The target is the preprotein translocase subunit SecB from Bacteroidia.

Target sequence: MSTIHPEFISILSIRVYRAMVTSSEEFMENQVKPDGFEIKLGQNTALNIENKNVRIRLNVQIEAMKAETEPIGLSGDYGLEFQIRVENLEEFVTEKDGIMIIDRKLGNTLIGIVFSTARGIIFERTSSTFFNGVLLPVIDPNTLLYKK

Starting binder, a minibinder of 87 residues: NYLEINLEIILKGGKLEIFLTITSERYTVDFTIDVLPGNKAEIIIRRYRNADGPGEPNEFLSERVFIKEFPPDADVMDIIFMAIDQL

Predicted complex (target, then binder):
Amino acid sequence: MSTIHPEFISILSIRVYRAMVTSSEEFMENQVKPDGFEIKLGQNTALNIENKNVRIRLNVQIEAMKAETEPIGLSGDYGLEFQIRVENLEEFVTEKDGIMIIDRKLGNTLIGIVFSTARGIIFERTSSTFFNGVLLPVIDPNTLLYKK
Amino acid sequence: NYLEINLEIILKGGKLEIFLTITSERYTVDFTIDVLPGNKAEIIIRRYRNADGPGEPNEFLSERVFIKEFPPDADVMDIIFMAIDQL
Repeated sequence: MSTIHPEFISILSIRVYRAMVTSSEEFMENQVKPDGFEIKLGQNTALNIENKNVRIRLNVQIEAMKAETEPIGLSGDYGLEFQIRVENLEEFVTEKDGIMIIDRKLGNTLIGIVFSTARGIIFERTSSTFFNGVLLPVIDPNTLLYKK
Repeated sequence: NYLEINLEIILKGGKLEIFLTITSERYTVDFTIDVLPGNKAEIIIRRYRNADGPGEPNEFLSERVFIKEFPPDADVMDIIFMAIDQL
């Protein structure tokens, strides 16, 4: 089982390739204050083992809601790209029956880095919009199910 | 050495759905993970052989369906790797 060496992990670049807030005519006419958000998270990760590079593209789609179920016409779409070097990347990739699998320790480490960073970036980018600052929640079932 | 991972996490109306695709050079595996009440997940694993060229569909090989329990303190990544362990 491979061990995470933080000194072997470097964030080479972070790029916001999409940052968009859309307001419908209905929202602009009524400017209903949201009482919640629906969030869709997408991630694409590509590994180049020879070059020891991991590219992670994170897409975050946010829909402002009223009464937890009714969209109010305010939405956000954010795309972030991380280029990360892992000096011992090949130690975390195994193959089973022609399927390559990334070790969970590395997977958890990289996801933790990019989600925490994305939370800060999106909060800052939404602070000057009608969203007035959106903080992405910690994404785990226990937080979502037992948050109260 | 080619590995691409696509992960989509959707939280809507208190329901959590997870879609994971792992693409290697010759094979693709799709996971559909629906989180159910009672700390359970329905996991659908579909295996494909990759198409030789663009525009051609991947060849479906197999489908397996599981219902698995997870601990109350599991996070999303725990559930995802629980599903991967079923390969």

No measured binding data stand behind anything here; every structure and every effect is a computed prediction.

## Variant 1: p.Tyr2Trp/p.Asn39Tyr/p.Glu56Asp

With p.Tyr2Trp/p.Asn39Tyr/p.Glu56Asp applied to the starting binder, binding to the target is presumably maintained. At the start of the binder's first strand, Tyr2 grazed the target's Met100, and Trp2 did little more, brushing Leu47 as well. In a loop, Asn39 only grazed the target's Tyr146, whereas Tyr39 packed against both Asn142 and Tyr146. Residue 56 had no steady contact before or after. The extra aromatic contact probably sits at the rim, where it adds little. The starting binder remained the best design so far.

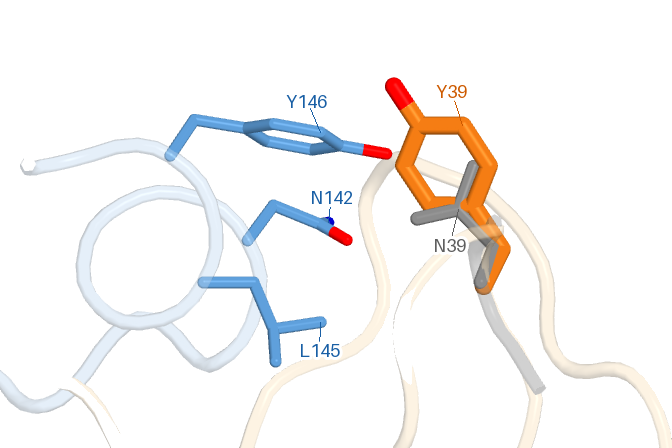
Close-up of p.Asn39Tyr, with the old side chain in gray, the new one in orange, and the target's Asn142, Leu145 and Tyr146 in blue. Each close-up shows one of several predicted models, with close polar atoms joined by dashes; the text goes by what most predictions agree on, which may be fewer bonds.

## Variant 2: p.Glu4Met/p.Asp73Gln/p.Phe81Glu

Carrying p.Glu4Met/p.Asp73Gln/p.Phe81Glu, the binder is predicted to form an interaction with the target that is weaker than that of the running best. In strand 1, Glu4 had hydrogen-bonded to the target's Asn44; Met4 packed on Ala46 instead, and neighboring Asn6 lost its own bond to Asn44. Loop residue 73 grazed Asn142 either way. On the helix, Glu81 gained a salt bridge with the target's Arg104, as did the binder's Asp78, but Asp85 lost the one it had. The likely problem is that polar bonds to Asn44 went unreplaced while the new charges largely reshuffled an existing salt bridge. None of the swaps was kept.

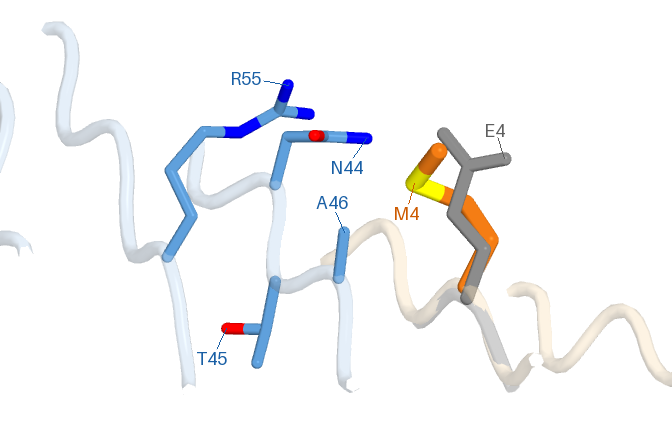
Close-up of p.Glu4Met beside the target's Asn44, Thr45, Ala46 and Arg55.

## Variant 3: p.Leu3Phe/p.Ser24Trp

There is reason to expect that p.Leu3Phe/p.Ser24Trp makes binding to the target neither stronger nor weaker. Phe3 kept the backbone pairing with the target's Leu47 and reached further, adding Val93 and Ile102 to Leu47 and Met100. In a loop, Ser24 had hydrogen-bonded to the backbone of Met100; Trp24 gave that up and packed on Glu95, Gly98, Ile99 and Met100. The binder's Tyr27 lost its packing on Ile99. Gains in greasy contact may simply have been offset by the lost hydrogen bond. The starting binder was kept.

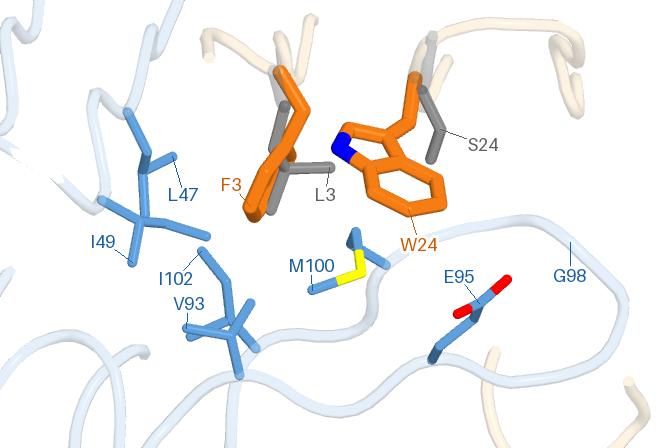
Close-up of p.Leu3Phe and p.Ser24Trp with the target's Leu47, Ile49, Val93, Glu95, Gly98, Met100 and Ile102.

## Variant 4: p.Leu3Tyr/p.Ile9Val

Of the two, the running best and the p.Leu3Tyr/p.Ile9Val variant, the better predicted binder of the target is neither. Tyr3 held the backbone pairing with Leu47 and packed on the target's Ile49 and Met100. Val9, one carbon smaller than isoleucine, kept its backbone pairing with Leu41. Elsewhere, the binder's Glu4 lost its contacts with Asn44, while its Arg47 came to rest on the target's Asp97. Position 3 seems to accept an aromatic ring as long as the strand stays paired. Neither swap was carried forward.

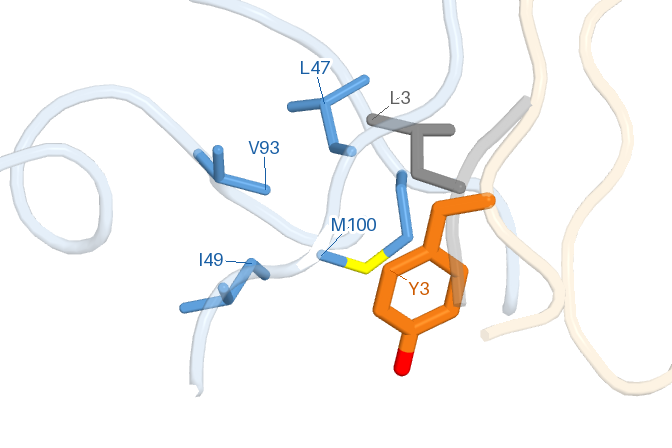
Close-up of p.Leu3Tyr with the target's Leu47, Ile49, Val93 and Met100.

## Variant 5: p.Asn1Ser/p.Phe81Trp

On this prediction, p.Asn1Ser/p.Phe81Trp would make binding stronger. At the binder's first residue, Asn1 had packed on the target's Ile49; Ser1 also reached Met100, and its backbone hydrogen-bonded to Glu50. On the helix, Phe81 had packed on Arg104, while Trp81 packed on Ile102, Arg104 and Asn108 and hydrogen-bonded to Asn108. Tryptophan probably suits this mixed patch because it is large and aromatic yet can also form a hydrogen bond. The swaps came together, so the gain can't be assigned to either. Both were carried forward in the new best design so far.

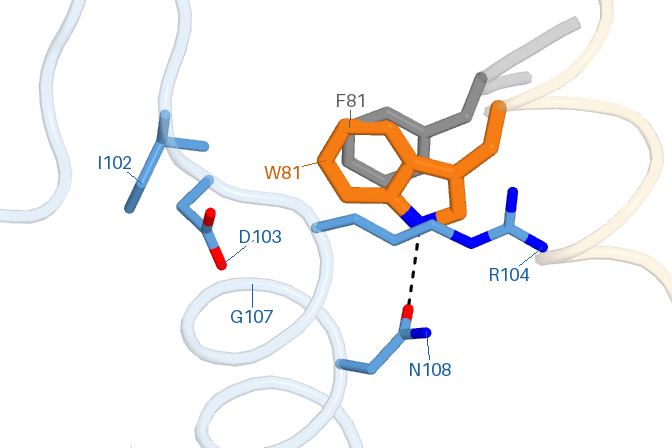
Close-up of p.Phe81Trp with the target's Ile102, Asp103, Arg104, Gly107 and Asn108.

## Variant 6: p.Asn6Pro/p.Leu7Gln/p.Leu11Tyr

After p.Asn6Pro/p.Leu7Gln/p.Leu11Tyr, the binder is predicted to hold on to the target far more loosely than the running best does. All three residues lie in strand 1. Asn6 had bonded to the target's Asn44, and Leu7 and Leu11 had paired through their backbones with Gln43 and Ile39. The variant's placement on the target was too uncertain to read new contacts from. Proline is a plausible culprit, since it lacks the backbone hydrogen that strands use for pairing, but the swaps were not tested apart. The previous best stayed in place.

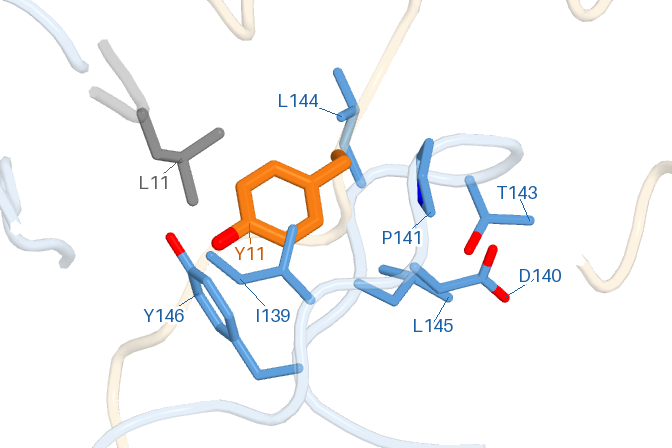
Close-up of p.Leu11Tyr, the variant laid onto the earlier design's pose, with the target's Ile139, Asp140, Pro141, Thr143, Leu144, Leu145 and Tyr146.

## Variant 7: p.Met77Phe/p.Leu87Glu

With p.Met77Phe/p.Leu87Glu applied, binding to the target is presumably maintained. Helix residue Met77 had only grazed the target's Asn108 and Ile111; Phe77 packed on Ile111 and Phe115. At the binder's last residue, Glu87 kept the backbone hydrogen bond to Lys96 but lost Leu87's packing on Ile101. The binder's Trp81 also picked up Gly107. Greasy contact gained at 77 may have made up for what was lost at 87. Neither swap was kept.

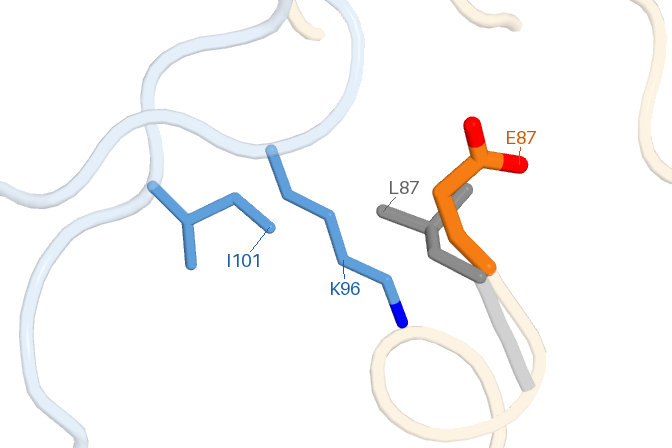
Close-up of p.Leu87Glu with the target's Lys96 and Ile101.

## Variant 8: p.Ile10Val/p.Asp75Glu/p.Ile79Asn

Carrying p.Ile10Val/p.Asp75Glu/p.Ile79Asn, the binder is predicted to form an interaction with the target that is weaker than that of the running best. Val10, in strand 1, still packed on the target's Lys40. Loop residue 75 made only faint contact in both forms, with Glu75 brushing Ile139. The clear change was on the helix: Ile79 had packed on Pro141, and Asn79 touched nothing steadily. Replacing a greasy side chain with a polar one there probably cost useful packing, though the binder's Leu11 gained contact with Leu145. The best design so far was unchanged.

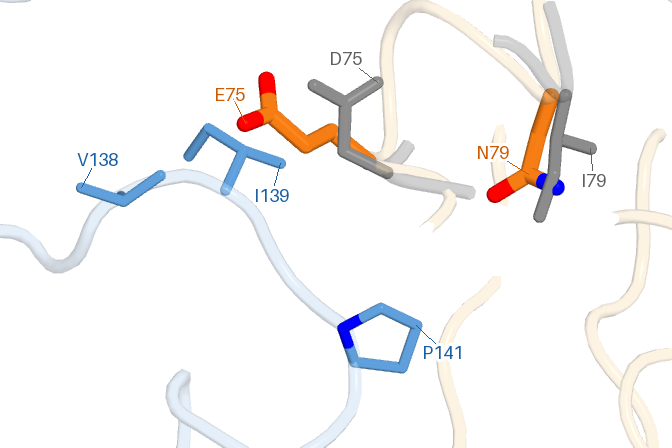
Close-up of p.Asp75Glu and p.Ile79Asn with the target's Val138, Ile139 and Pro141.

## Variant 9: p.Ser1Ile/p.Ile5His

There is reason to expect that p.Ser1Ile/p.Ile5His makes binding to the target weaker. Ser1 had packed on Ile49 and Met100, with a backbone hydrogen bond to Glu50; Ile1 merely brushed Leu47, Asn48 and Ile49. In strand 1, His5 kept the backbone pairing with Thr45 and packed on Ile102. The binder's Trp81 gained a backbone hydrogen bond to Arg104. The loosened first residue may explain the loss, but the histidine can't be ruled out. Both swaps were dropped.

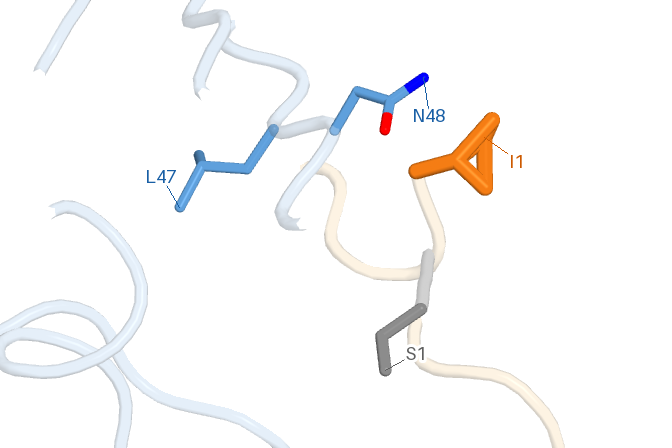
Close-up of p.Ser1Ile, the old binder laid onto the new pose, with the target's Leu47 and Asn48.

## Variant 10: p.Ser1Leu/p.Pro71Leu

Of the two, the running best and the p.Ser1Leu/p.Pro71Leu variant, the better predicted binder of the target is neither. Leu1 still packed on Ile49 and Met100, and traded the backbone bond to Glu50 for backbone pairing with Ile49. Loop residue 71 had no steady contact in either form. The binder's Ser24 gained packing on Met100. One backbone bond replacing another fits the level result. The best design so far stood.

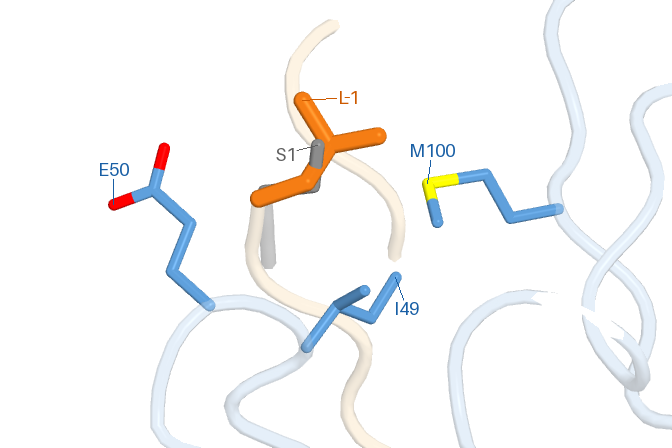
Close-up of p.Ser1Leu with the target's Ile49, Glu50 and Met100.

## Variant 11: p.Ile22Glu/p.Phe70Ala

On this prediction, p.Ile22Glu/p.Phe70Ala would make binding weaker. Ile22, in strand 2, had packed on the target's Ile99; Glu22 instead hydrogen-bonded to the backbone of Met100, while the binder's Ser24 lost its bond to that same backbone. In a loop, Phe70 had packed on Pro141, and Ala70 no longer reached the target. The binder's Ser1 also lost Met100, though Arg47 gained Ile99. Loss of greasy surface at both positions is the likely reason. Neither swap was kept.

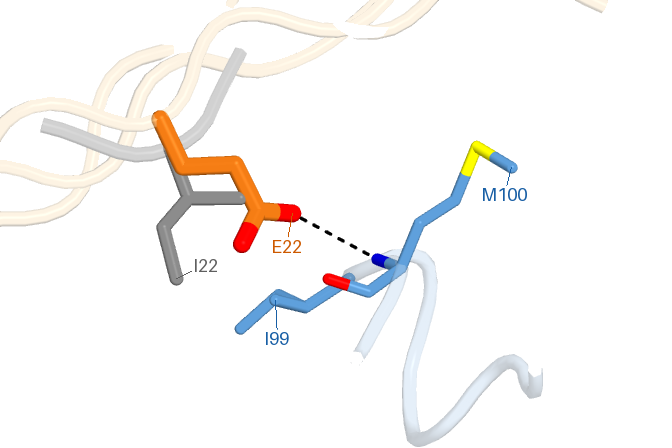
Close-up of p.Ile22Glu with the target's Ile99 and Met100.

## Variant 12: p.Tyr2Phe/p.Leu3Ile/p.Asp75Ser

After p.Tyr2Phe/p.Leu3Ile/p.Asp75Ser, the binder is predicted to hold on to the target more tightly than the running best does. Phe2 still only brushed Leu47. Ile3 kept its backbone pairing with Leu47 and its packing on Leu47 and Met100, and added Val93. Loop residue Asp75 had grazed Ile139 and Pro141, while Ser75 packed on Asn142. Elsewhere, the binder's Ser1 paired with Ile49, Ile9 reached Pro141 and Val35 reached Tyr146, against lost packing by Ser1 on Met100 and Glu4 on Asn44. A better-seated first strand may account for the gain, but no single swap can claim it. All three were carried forward.

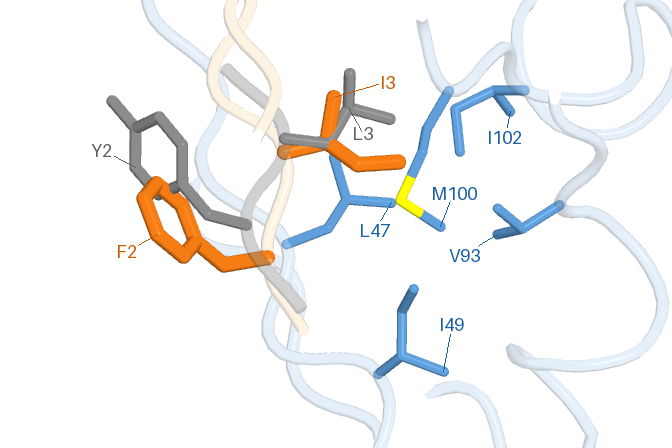
Close-up of p.Leu3Ile and p.Tyr2Phe with the target's Leu47, Ile49, Val93, Met100 and Ile102.

## Variant 13: p.Glu4Ile/p.Asn6Asp

With p.Glu4Ile/p.Asn6Asp applied, binding to the target is presumably maintained. Ile4 gave up Glu4's hydrogen bond to Asn44 and packed on Ala46. Asp6 kept the hydrogen bond that Asn6 had made to Asn44. Holding one polar link to Asn44 while adding greasy contact beside it may be enough to break even. The best design so far did not change.

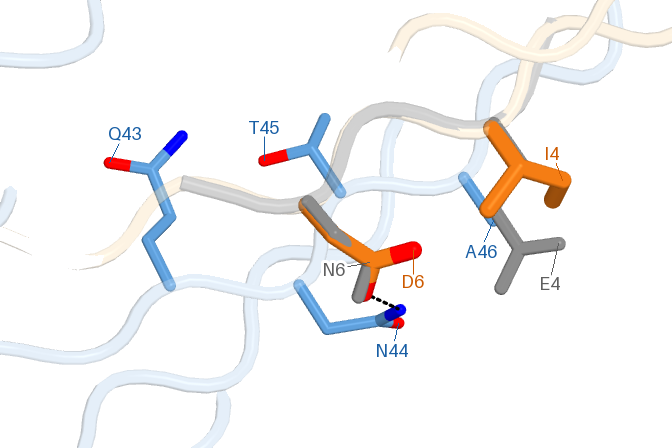
Close-up of p.Glu4Ile and p.Asn6Asp with the target's Gln43, Asn44, Thr45 and Ala46.

## Variant 14: p.Leu7Phe/p.Leu16Phe/p.Val76Ile

Carrying p.Leu7Phe/p.Leu16Phe/p.Val76Ile, the binder is predicted to form an interaction with the target that is much weaker than that of the running best. Phe7 kept its backbone pairing with Gln43 and packed on Gln43 and Ile111. In strand 2, Phe16 swapped Tyr146 for Leu145. On the helix, Ile76 stayed paired with Pro141 but lost its backbone bond to Leu144. The binder's Ile3, Val35 and Met77 lost packing on Leu47, Tyr146 and Asn142. Three larger side chains probably forced the binder to shift, despite some new contacts around Leu145. None was kept.

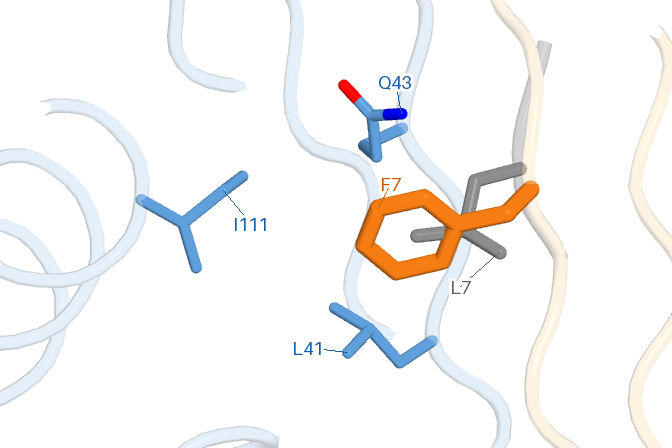
Close-up of p.Leu7Phe with the target's Leu41, Gln43 and Ile111.

## Variant 15: p.Ser75Asp/p.Leu87Met

There is reason to expect that p.Ser75Asp/p.Leu87Met makes binding to the target weaker. Asp75, the starting residue restored, dropped the packing on Asn142 and only grazed Ile139 and Pro141. Met87 packed on Lys96, Ile99 and Ile101 but lost Leu87's backbone bond to Lys96. The binder's Ile9 and Val35 also lost Pro141 and Tyr146, while Leu11, Arg47 and Pro72 gained contacts. The mixed picture doesn't settle which swap did the harm. Both were left out.

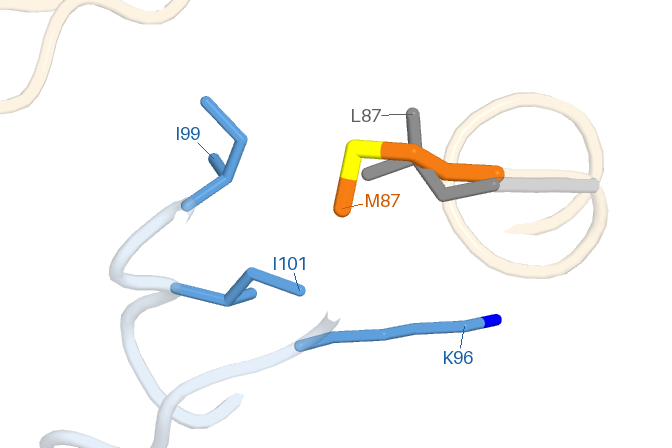
Close-up of p.Leu87Met with the target's Lys96, Ile99 and Ile101.

## Variant 16: p.Ile3Leu/p.Pro54Asp/p.Trp81Asp

Of the two, the running best and the p.Ile3Leu/p.Pro54Asp/p.Trp81Asp variant, the better predicted binder of the target is the running best, by a wide margin. Leu3 kept its backbone pairing but lost Val93. Residue 54 had no steady contact in either form. Asp81 made a salt bridge with Arg104 but lost Trp81's hydrogen bond to Asn108. The binder's Ser1 and Ser24 also lost hydrogen bonds to Ile49 and Met100. A small acid probably can't replace tryptophan's broad surface, even next to an arginine. The previous best was retained.

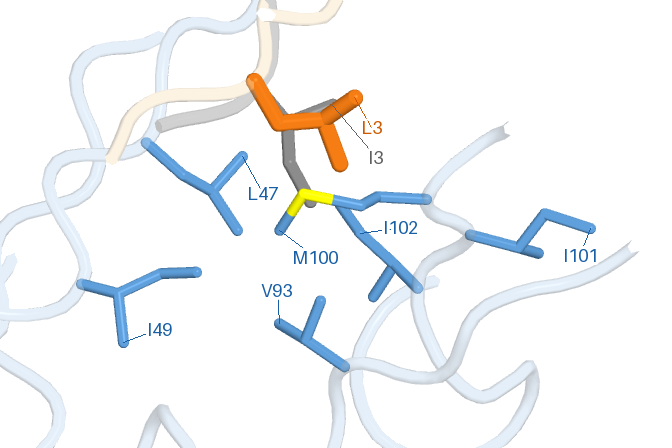
Close-up of p.Ile3Leu with the target's Leu47, Ile49, Val93, Met100, Ile101 and Ile102.

## Variant 17: p.Leu7Ser/p.Leu16Ala/p.Leu87Phe

On this prediction, p.Leu7Ser/p.Leu16Ala/p.Leu87Phe would make binding weaker. Ser7 kept the backbone pairing with Gln43 and added another hydrogen bond to it. Ala16 lost Leu16's packing on Tyr146 and barely met Leu145. Phe87 held the backbone bond to Lys96 and packed on Lys96 and Ile99, but lost Ile101. The binder's Ile9 and Val35 lost Pro141 and Tyr146 too. Less greasy bulk at 7 and 16 is a likely cause. None of these swaps was carried forward.

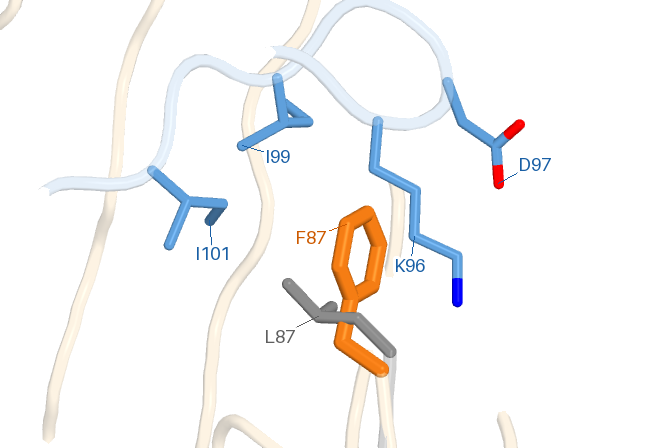
Close-up of p.Leu87Phe with the target's Lys96, Asp97, Ile99 and Ile101.

## The final design

The overall best is the variant 12 design, which carries p.Asn1Ser/p.Tyr2Phe/p.Leu3Ile/p.Asp75Ser/p.Phe81Trp relative to the start and is predicted to bind far better than it.

Final binder: SFIEINLEIILKGGKLEIFLTITSERYTVDFTIDVLPGNKAEIIIRRYRNADGPGEPNEFLSERVFIKEFPPDASVMDIIWMAIDQL

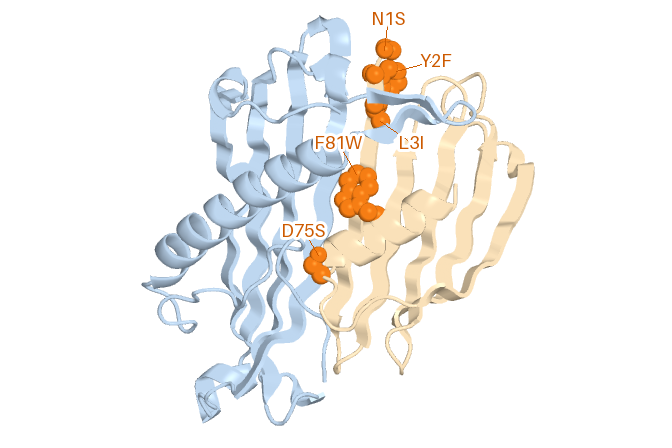
The whole final complex, target in pale blue and binder in pale orange, with the side chains that differ from the start as orange spheres.

## What this target wants from a binder

The predictions favor a binder whose first strand, residues 3 to 11, pairs cleanly with the target's strand from Ile39 to Leu47. Position 3 wants a greasy side chain: isoleucine sits in the best design, and phenylalanine and tyrosine were tolerated in the original one. Near Asn44, keep a polar partner at 4 or 6, and avoid proline at 6. Leucine looks safest at 7 and 16, since every replacement there arrived in a losing combination.

On the helix, position 81 favors tryptophan, which meets both Arg104 and Asn108; acids there formed salt bridges yet appeared only in weaker variants. Greasy residues suit position 79, against Pro141, and position 22, against Ile99. Serine works at 1, where leucine also held up, and at 75, beside Asn142. At 87, leucine is the safe choice, though glutamate was tolerated.

Most of these swaps were tested in groups, so the lessons about single positions remain tentative.